The starting design is a nanobody directed at an EthD family reductase from a Planctomycetota bacterium.

Target sequence: MFRLTAVYPAADGAKFDWDYYTTKHFDLVREACGPHGLVAAGAVQCVPGPDGSSPPYVAVANIDFESAEKFAAAFPVAAPILMGDIPNFTTIQPIITVGPVHS

Starting nanobody: QVQLVETGGGLVQAGGSLRLSCAASGNIDDYEFVGWFRQAPGKQRELVAAIGKSGKINYADSVKGRFTISRDNTKGSVYLQMNSLKPEDTAVYYCAALARLSEYEFQFYWGRGTQVTVSS

Predicted structure:
Amino acid sequence: MFRLTAVYPAADGAKFDWDYYTTKHFDLVREACGPHGLVAAGAVQCVPGPDGSSPPYVAVANIDFESAEKFAAAFPVAAPILMGDIPNFTTIQPIITVGPVHS
Amino acid sequence: QVQLVETGGGLVQAGGSLRLSCAASGNIDDYEFVGWFRQAPGKQRELVAAIGKSGKINYADSVKGRFTISRDNTKGSVYLQMNSLKPEDTAVYYCAALARLSEYEFQFYWGRGTQVTVSS
Repeated sequence: MFRLTAVYPAADGAKFDWDYYTTKHFDLVREACGPHGLVAAGAVQCVPGPDGSSPPYVAVANIDFESAEKFAAAFPVAAPILMGDIPNFTTIQPIITVGPVHS
Repeated sequence: QVQLVETGGGLVQAGGSLRLSCAASGNIDDYEFVGWFRQAPGKQRELVAAIGKSGKINYADSVKGRFTISRDNTKGSVYLQMNSLKPEDTAVYYCAALARLSEYEFQFYWGRGTQVTVSS
């Protein structure tokens, strides 16, 4: 399994539209990546810690592919569409990392 | 450390043409893609055209046959030739790039945008 992780760092005054993100953006994820061995796509809505402290991230998304080869096929097609959609739900610039999944 | 600067926007009559230019800092061969996006007032930002590292090109259906994306690797520039312009093409046009920072890390960059206005 090969994973793309998008991390949205918390920032004062940053906008994040969860309704758009969990519906329209993830619909685009499934449409663009589905033909290329998409296994799972989802996001964690980060909540305050047990002490009430603000989380360092607003959201963490994981997009899983069957293999690195499937990811490599999907990325050139999907990336312009999905990353271009980011301004439609957030002002936050995500950090994007990829790698094999170990368990 | 990537900076994108758009030029070439303006006012044009329907049926006319414009050529947008995007100057990209850094090595353009490090980009997974470079492209053009647009946002009309009250609308969602949308992909217009993108050209990938391999030379693969993606166009929005609404611009196919009218718009042409190209790049000049020696100048580090990306162009959008817009022909047969319609009032519906009125928007702010943004240059954008996805840079590969390492084998496993990527960063997305936006330009400041250039206004294109197509009058009827």

Numbering runs sequentially along each chain, without an antibody scheme. All structures and binding effects here are computed, not measured in a laboratory.

The binder's Phe33, Phe37, Leu47, Ala50, Leu98 and Trp110 cover a helical stretch of the target, from Phe75 to Pro87. In its CDR3 loop, Tyr104 and Phe106 form backbone hydrogen bonds with the target's strand at Val98 and Ile96. Each round makes substitutions in the running best, initially this design.

With glutamate 32 to arginine, phenylalanine 33 to tyrosine and phenylalanine 106 to isoleucine, does the binder retain less predicted affinity? Yes, far less. The original residues touch target Phe75, Ala79, Pro80, Ile96 and Val98, a nonpolar surface. The variant cannot be placed reliably, so the cause stays open.

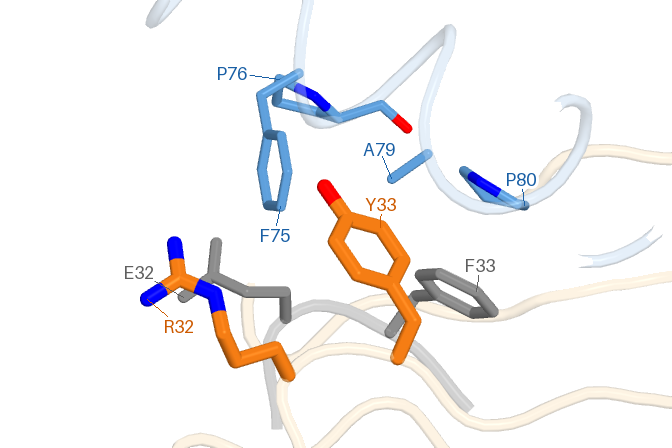
Phenylalanine 33 to tyrosine and glutamate 32 to arginine by target Phe75 and Pro80, with old side chains gray, new ones orange and target residues blue. These views use one predicted model apiece and draw its polar contacts as dashes; only those that persist from model to model count as bonds in the text.

Do glutamate 32 to arginine, lysine 56 to phenylalanine and tyrosine 104 to methionine cost any predicted binding? Yes, binding is lost. Phe56 settles against target Pro76 and Val77, but Arg32 only grazes target Phe75. Met104 bonds to target Thr97 instead of Val98, and binder Phe106 leaves target Phe75 and Val98, suggesting a displaced loop.

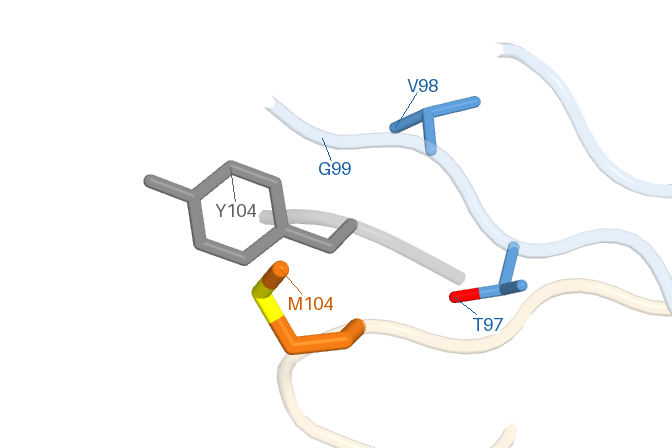
Tyrosine 104 to methionine near target Thr97 and Val98.

Is predicted binding lower or higher after phenylalanine 108 to proline? Much higher, and this becomes the running best. Phe108 touches target Met83 and Gly84 and bonds through its backbone to Gln93. Proline gives up that bond but fits against target Met83, Pro94 and Ile96. Its compact ring probably suits the space between helix and strand, and may stiffen CDR3.

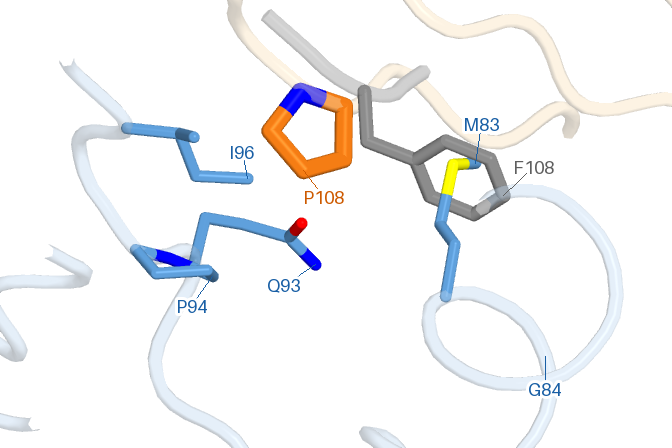
Phenylalanine 108 to proline among target Met83, Pro94 and Ile96.

Are phenylalanine 33 to tyrosine, alanine 96 to lysine and leucine 98 to lysine harmful or helpful? Very harmful, by prediction. All three positions lie near target Met83, where burying charged lysines would plausibly be costly, though no dependable complex emerges to show this.

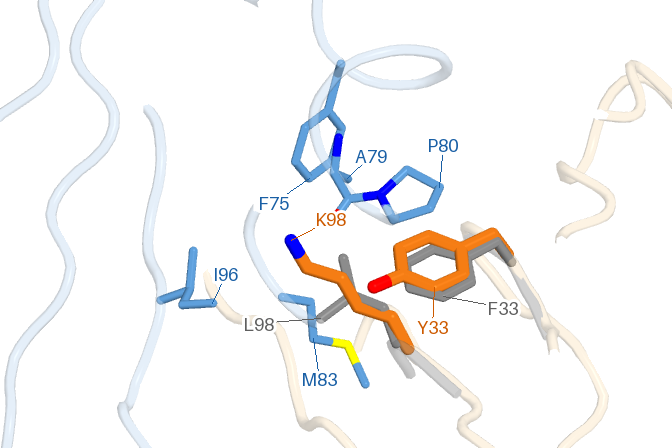
Phenylalanine 33 to tyrosine and leucine 98 to lysine, laid onto the earlier design's pose near target Phe75 and Met83.

Do glutamate 32 to phenylalanine, phenylalanine 33 to tryptophan and proline 108 to tyrosine make a stronger or weaker binder? Much weaker, as modelled. Larger rings may crowd the surfaces around target Phe75, Pro80 and Pro94, but the variant's position is too uncertain to tell.

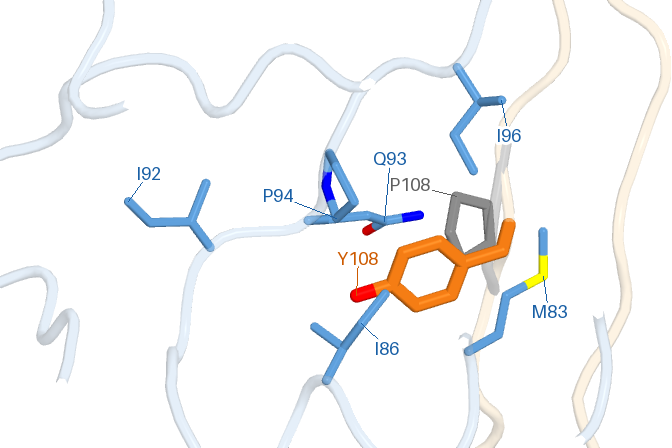
Proline 108 to tyrosine near target Met83, Pro94 and Ile96.

True or false: leucine 98 to threonine is predicted to loosen binding. True, greatly. Leucine spans target Phe75 and Met83, while the shorter, more polar threonine reaches only Met83. Binder Phe37 and Leu47 also lose target Pro80, and binder Pro108 loses Met83, so the leucine seems to seat its neighbours too.

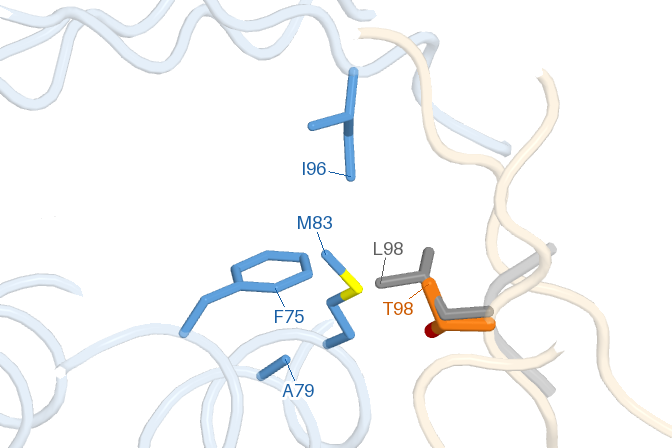
Leucine 98 to threonine by target Phe75 and Met83.

With lysine 56 to arginine, asparagine 58 to glutamine and glutamate 105 to valine, is less predicted affinity retained? No, more, and all three carry forward. Arg56 touches the target more lightly than lysine, and Gln58 moves a hydrogen bond from the backbone of target Pro76 to that of Val77. Val105 rests on target Thr97, which glutamate only brushes. Valine's preference for strands may help, but the credit cannot be divided.

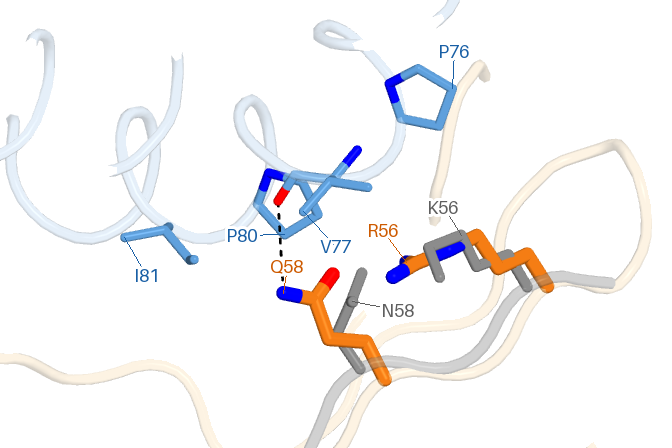
Asparagine 58 to glutamine and lysine 56 to arginine by target Pro76 and Val77.

Is there a predicted cost to alanine 97 to methionine, leucine 98 to isoleucine and proline 108 to glycine? Yes, a large one. Met97, like alanine, hardly meets target Met83. Ile98 loses target Phe75, and Gly108 loses Pro94 and Ile96, probably leaving the hydrophobic centre underfilled.

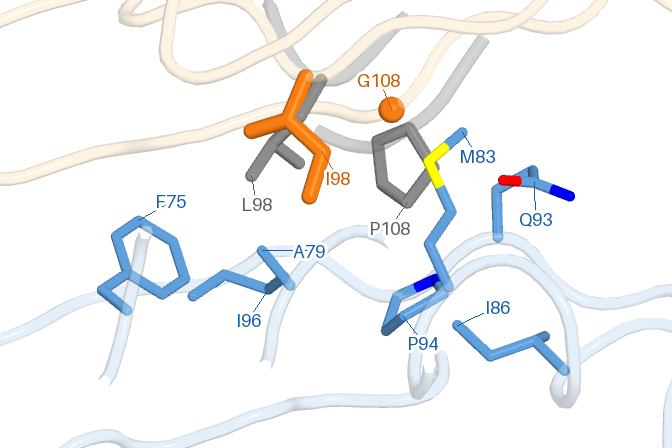
Proline 108 to glycine and leucine 98 to isoleucine near target Phe75, Met83 and Pro94.

Is computed binding lower or higher after leucine 98 to tyrosine? Lower. Tyrosine keeps target Phe75 and Met83 and adds Ala79 and Ile96, while binder Gln107 gains hydrogen bonds to target Gln93 and Pro94. These gains do not explain the loss; perhaps the bulky ring or its hydroxyl fits poorly.

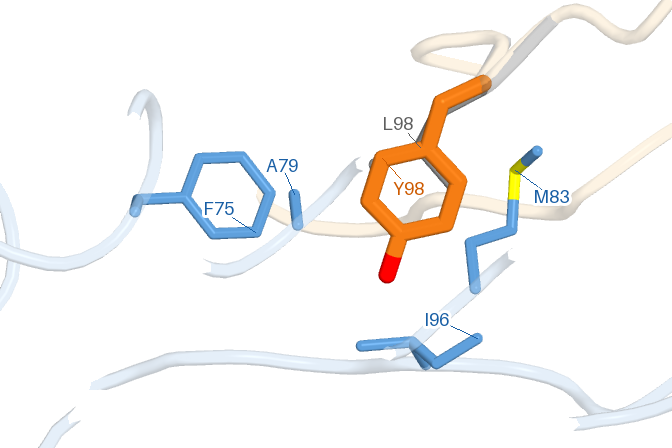
Leucine 98 to tyrosine among target Phe75, Ala79, Met83 and Ile96.

Do alanine 99 to valine, tyrosine 104 to glycine and phenylalanine 106 to tyrosine harm or help? They help, by prediction, and join the running best. Position 99 makes no lasting contact either way. Gly104 sheds side-chain contact with target Val98 but keeps the backbone bond, and Tyr106 preserves phenylalanine's contacts. Binder Phe37 gains target Met83, though the source of the improvement is unclear.

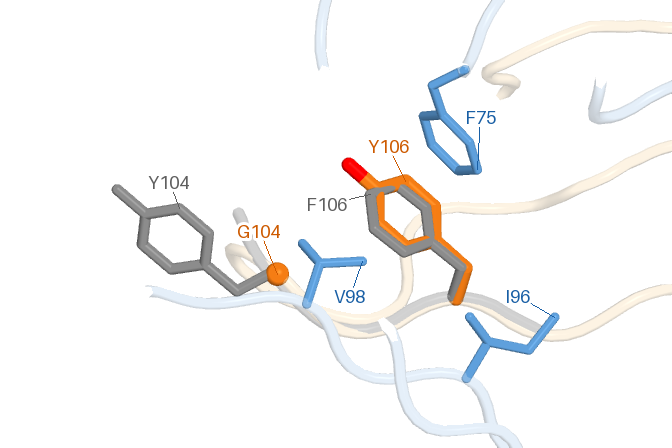
Phenylalanine 106 to tyrosine and tyrosine 104 to glycine by target Phe75, Ile96 and Val98.

Is the binder stronger or weaker with leucine 98 to isoleucine, glycine 104 to isoleucine and tyrosine 106 to proline? Far weaker, as computed. Ile98 keeps leucine's partners, but the backbone bonds to target Val98 and Ile96 disappear. Proline has no amide hydrogen to donate, which likely disrupts strand pairing at 106.

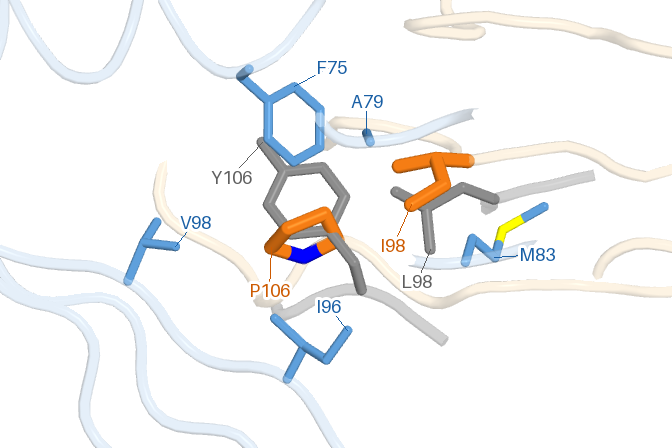
Tyrosine 106 to proline and leucine 98 to isoleucine near target Phe75, Ile96 and Val98.

True or false: alanine 97 to leucine, leucine 98 to tryptophan and proline 108 to leucine weaken modelled binding. True, by a wide margin. Leu97 makes no steady contact, Trp98 extends to target Ala79 and Ile96, and Leu108 loses target Pro94. Binder Gly104 and Tyr106 lose their strand pairing, as though the added bulk pries the loop away.

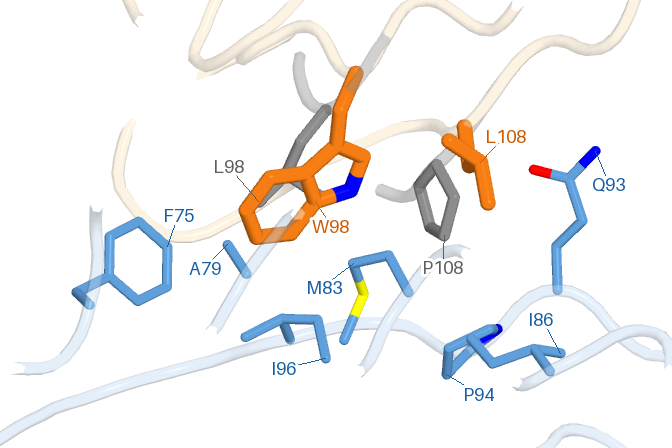
Leucine 98 to tryptophan and proline 108 to leucine near target Met83, Pro94 and Ile96.

Does proline 108 to tyrosine, on its own, leave less predicted affinity? Yes. Tyrosine trades target Pro94 for Ile86 and a backbone bond to Gln93, while binder Phe37 and Leu98 lose target Met83. Like phenylalanine, it seems to fit this space less well than proline.

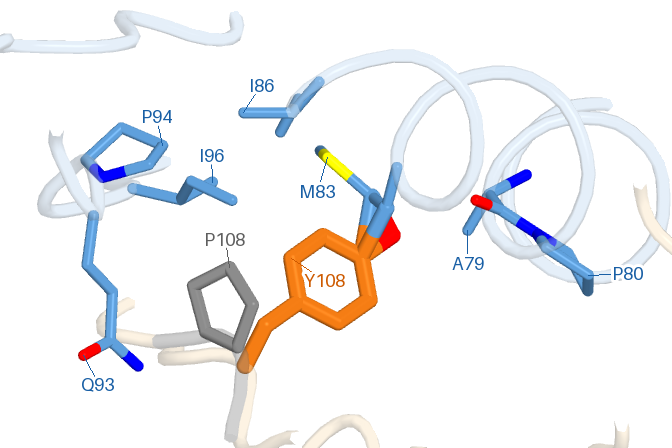
Proline 108 to tyrosine near target Met83, Ile86, Gln93 and Pro94.

Do arginine 56 to leucine, leucine 98 to phenylalanine and tyrosine 106 to histidine cost any computed binding? Yes, a great deal. Leu56 meets target Pro76, and Phe98 spreads to target Ala79 and Ile96. His106 keeps its backbone bond but loses side-chain contact with target Phe75, Ile96 and Val98, perhaps being too small and polar for that patch.

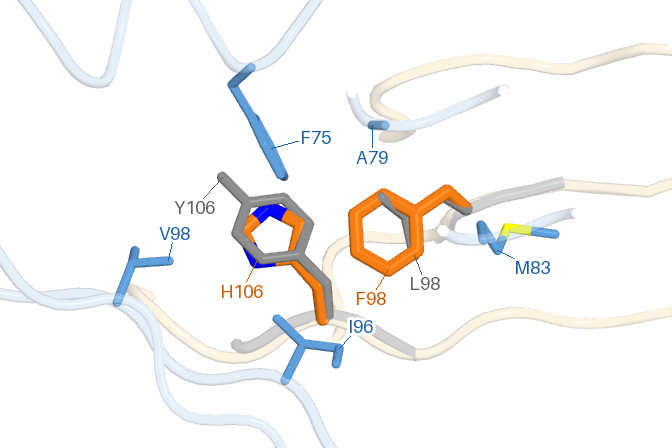
Leucine 98 to phenylalanine and tyrosine 106 to histidine near target Phe75, Ile96 and Val98.

Is predicted binding lower or higher after alanine 97 to methionine alone? Neither; it is essentially the same, and alanine stays. Both residues only skim target Met83, and binder Phe37 loses that contact without evident penalty. This suggests that the earlier loss involving Met97 arose at 98 or 108.

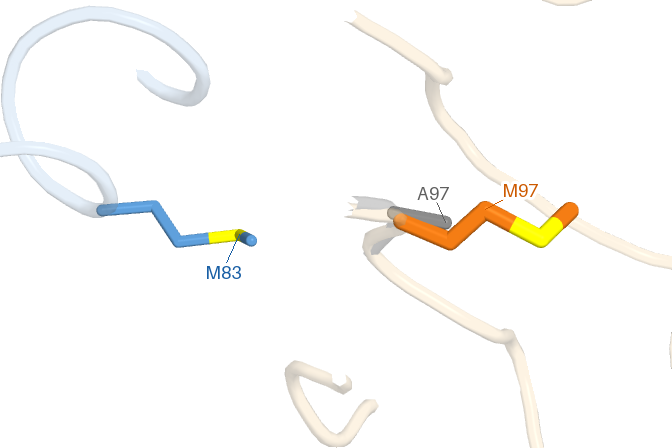
Alanine 97 to methionine near target Met83.

Are phenylalanine 33 to tryptophan, tyrosine 106 to phenylalanine and proline 108 to threonine harmful or helpful? Very harmful, the prediction says. Trp33 and Phe106 keep their predecessors' contacts, but Thr108 loses target Pro94, and binder Phe37 and Trp110 lose target Met83. Losing proline is a plausible cause, though not isolated here.

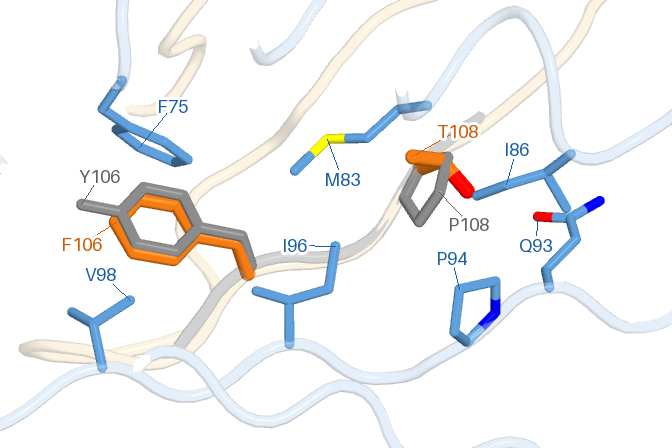
Tyrosine 106 to phenylalanine and proline 108 to threonine near target Phe75, Met83 and Pro94.

Do glutamate 32 to tryptophan, phenylalanine 33 to valine and glycine 104 to alanine give a stronger or weaker binder? Weaker, as modelled. Trp32 still meets target Phe75, and Ala104 adds contact with target Val98. However, Val33 loses target Ala79 and binder Pro108 loses target Met83, so thinner coverage of the helix may be responsible.

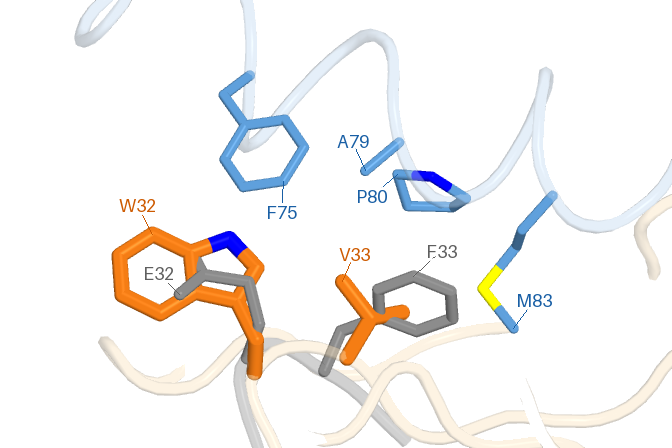
Phenylalanine 33 to valine and glutamate 32 to tryptophan by target Phe75, Ala79 and Pro80.

True or false: phenylalanine 33 to leucine, alanine 96 to lysine and tyrosine 106 to phenylalanine lower predicted affinity. True, sharply. Leu33 keeps its partners, and Lys96 bonds to the backbone of target Met83, but Phe106 loses side-chain contact with target Ile96. Binder Glu32, Arg45 and Gln58 lose target Phe75, Asn88 and Val77 respectively, suggesting that accommodating lysine shifts the whole binder.

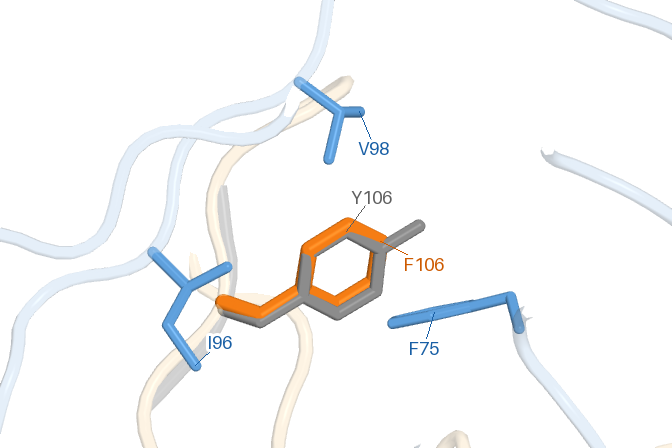
Tyrosine 106 to phenylalanine by target Phe75, Ile96 and Val98.

The overall best carries Arg56, Gln58, Val99, Gly104, Val105, Tyr106 and Pro108. It is predicted to bind far better than the start, with a confidently modelled interface.

Final nanobody: QVQLVETGGGLVQAGGSLRLSCAASGNIDDYEFVGWFRQAPGKQRELVAAIGKSGRIQYADSVKGRFTISRDNTKGSVYLQMNSLKPEDTAVYYCAALVRLSEGVYQPYWGRGTQVTVSS

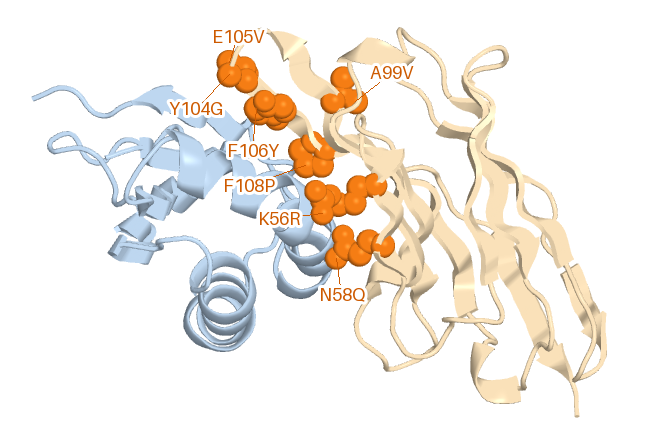
The final complex, with the target pale blue, the binder pale orange and side chains that differ from the start as orange spheres.

The predictions favor close, mostly nonpolar coverage of target Phe75, Pro80 and Met83. The clearest preferences in the binder are leucine at 98, which beats both threonine and tyrosine, and proline at 108, against target Met83 and Pro94. Phe33, Phe37 and Trp110 complete this surface, although 33 changes only alongside other positions and the other two are never varied.

Along the target's strand, the favored designs keep backbone bonds from binder 104 and 106 to Val98 and Ile96. Position 104 can do without a side chain, while 106 appears to need phenylalanine or tyrosine. Valine at 105 and glutamine at 58 accompany a predicted gain. The predictions discourage aromatic rings at 98 or 108 and, less certainly, lysine near target Met83 and proline or histidine at 106. Extra contacts alone do not ensure better predicted binding.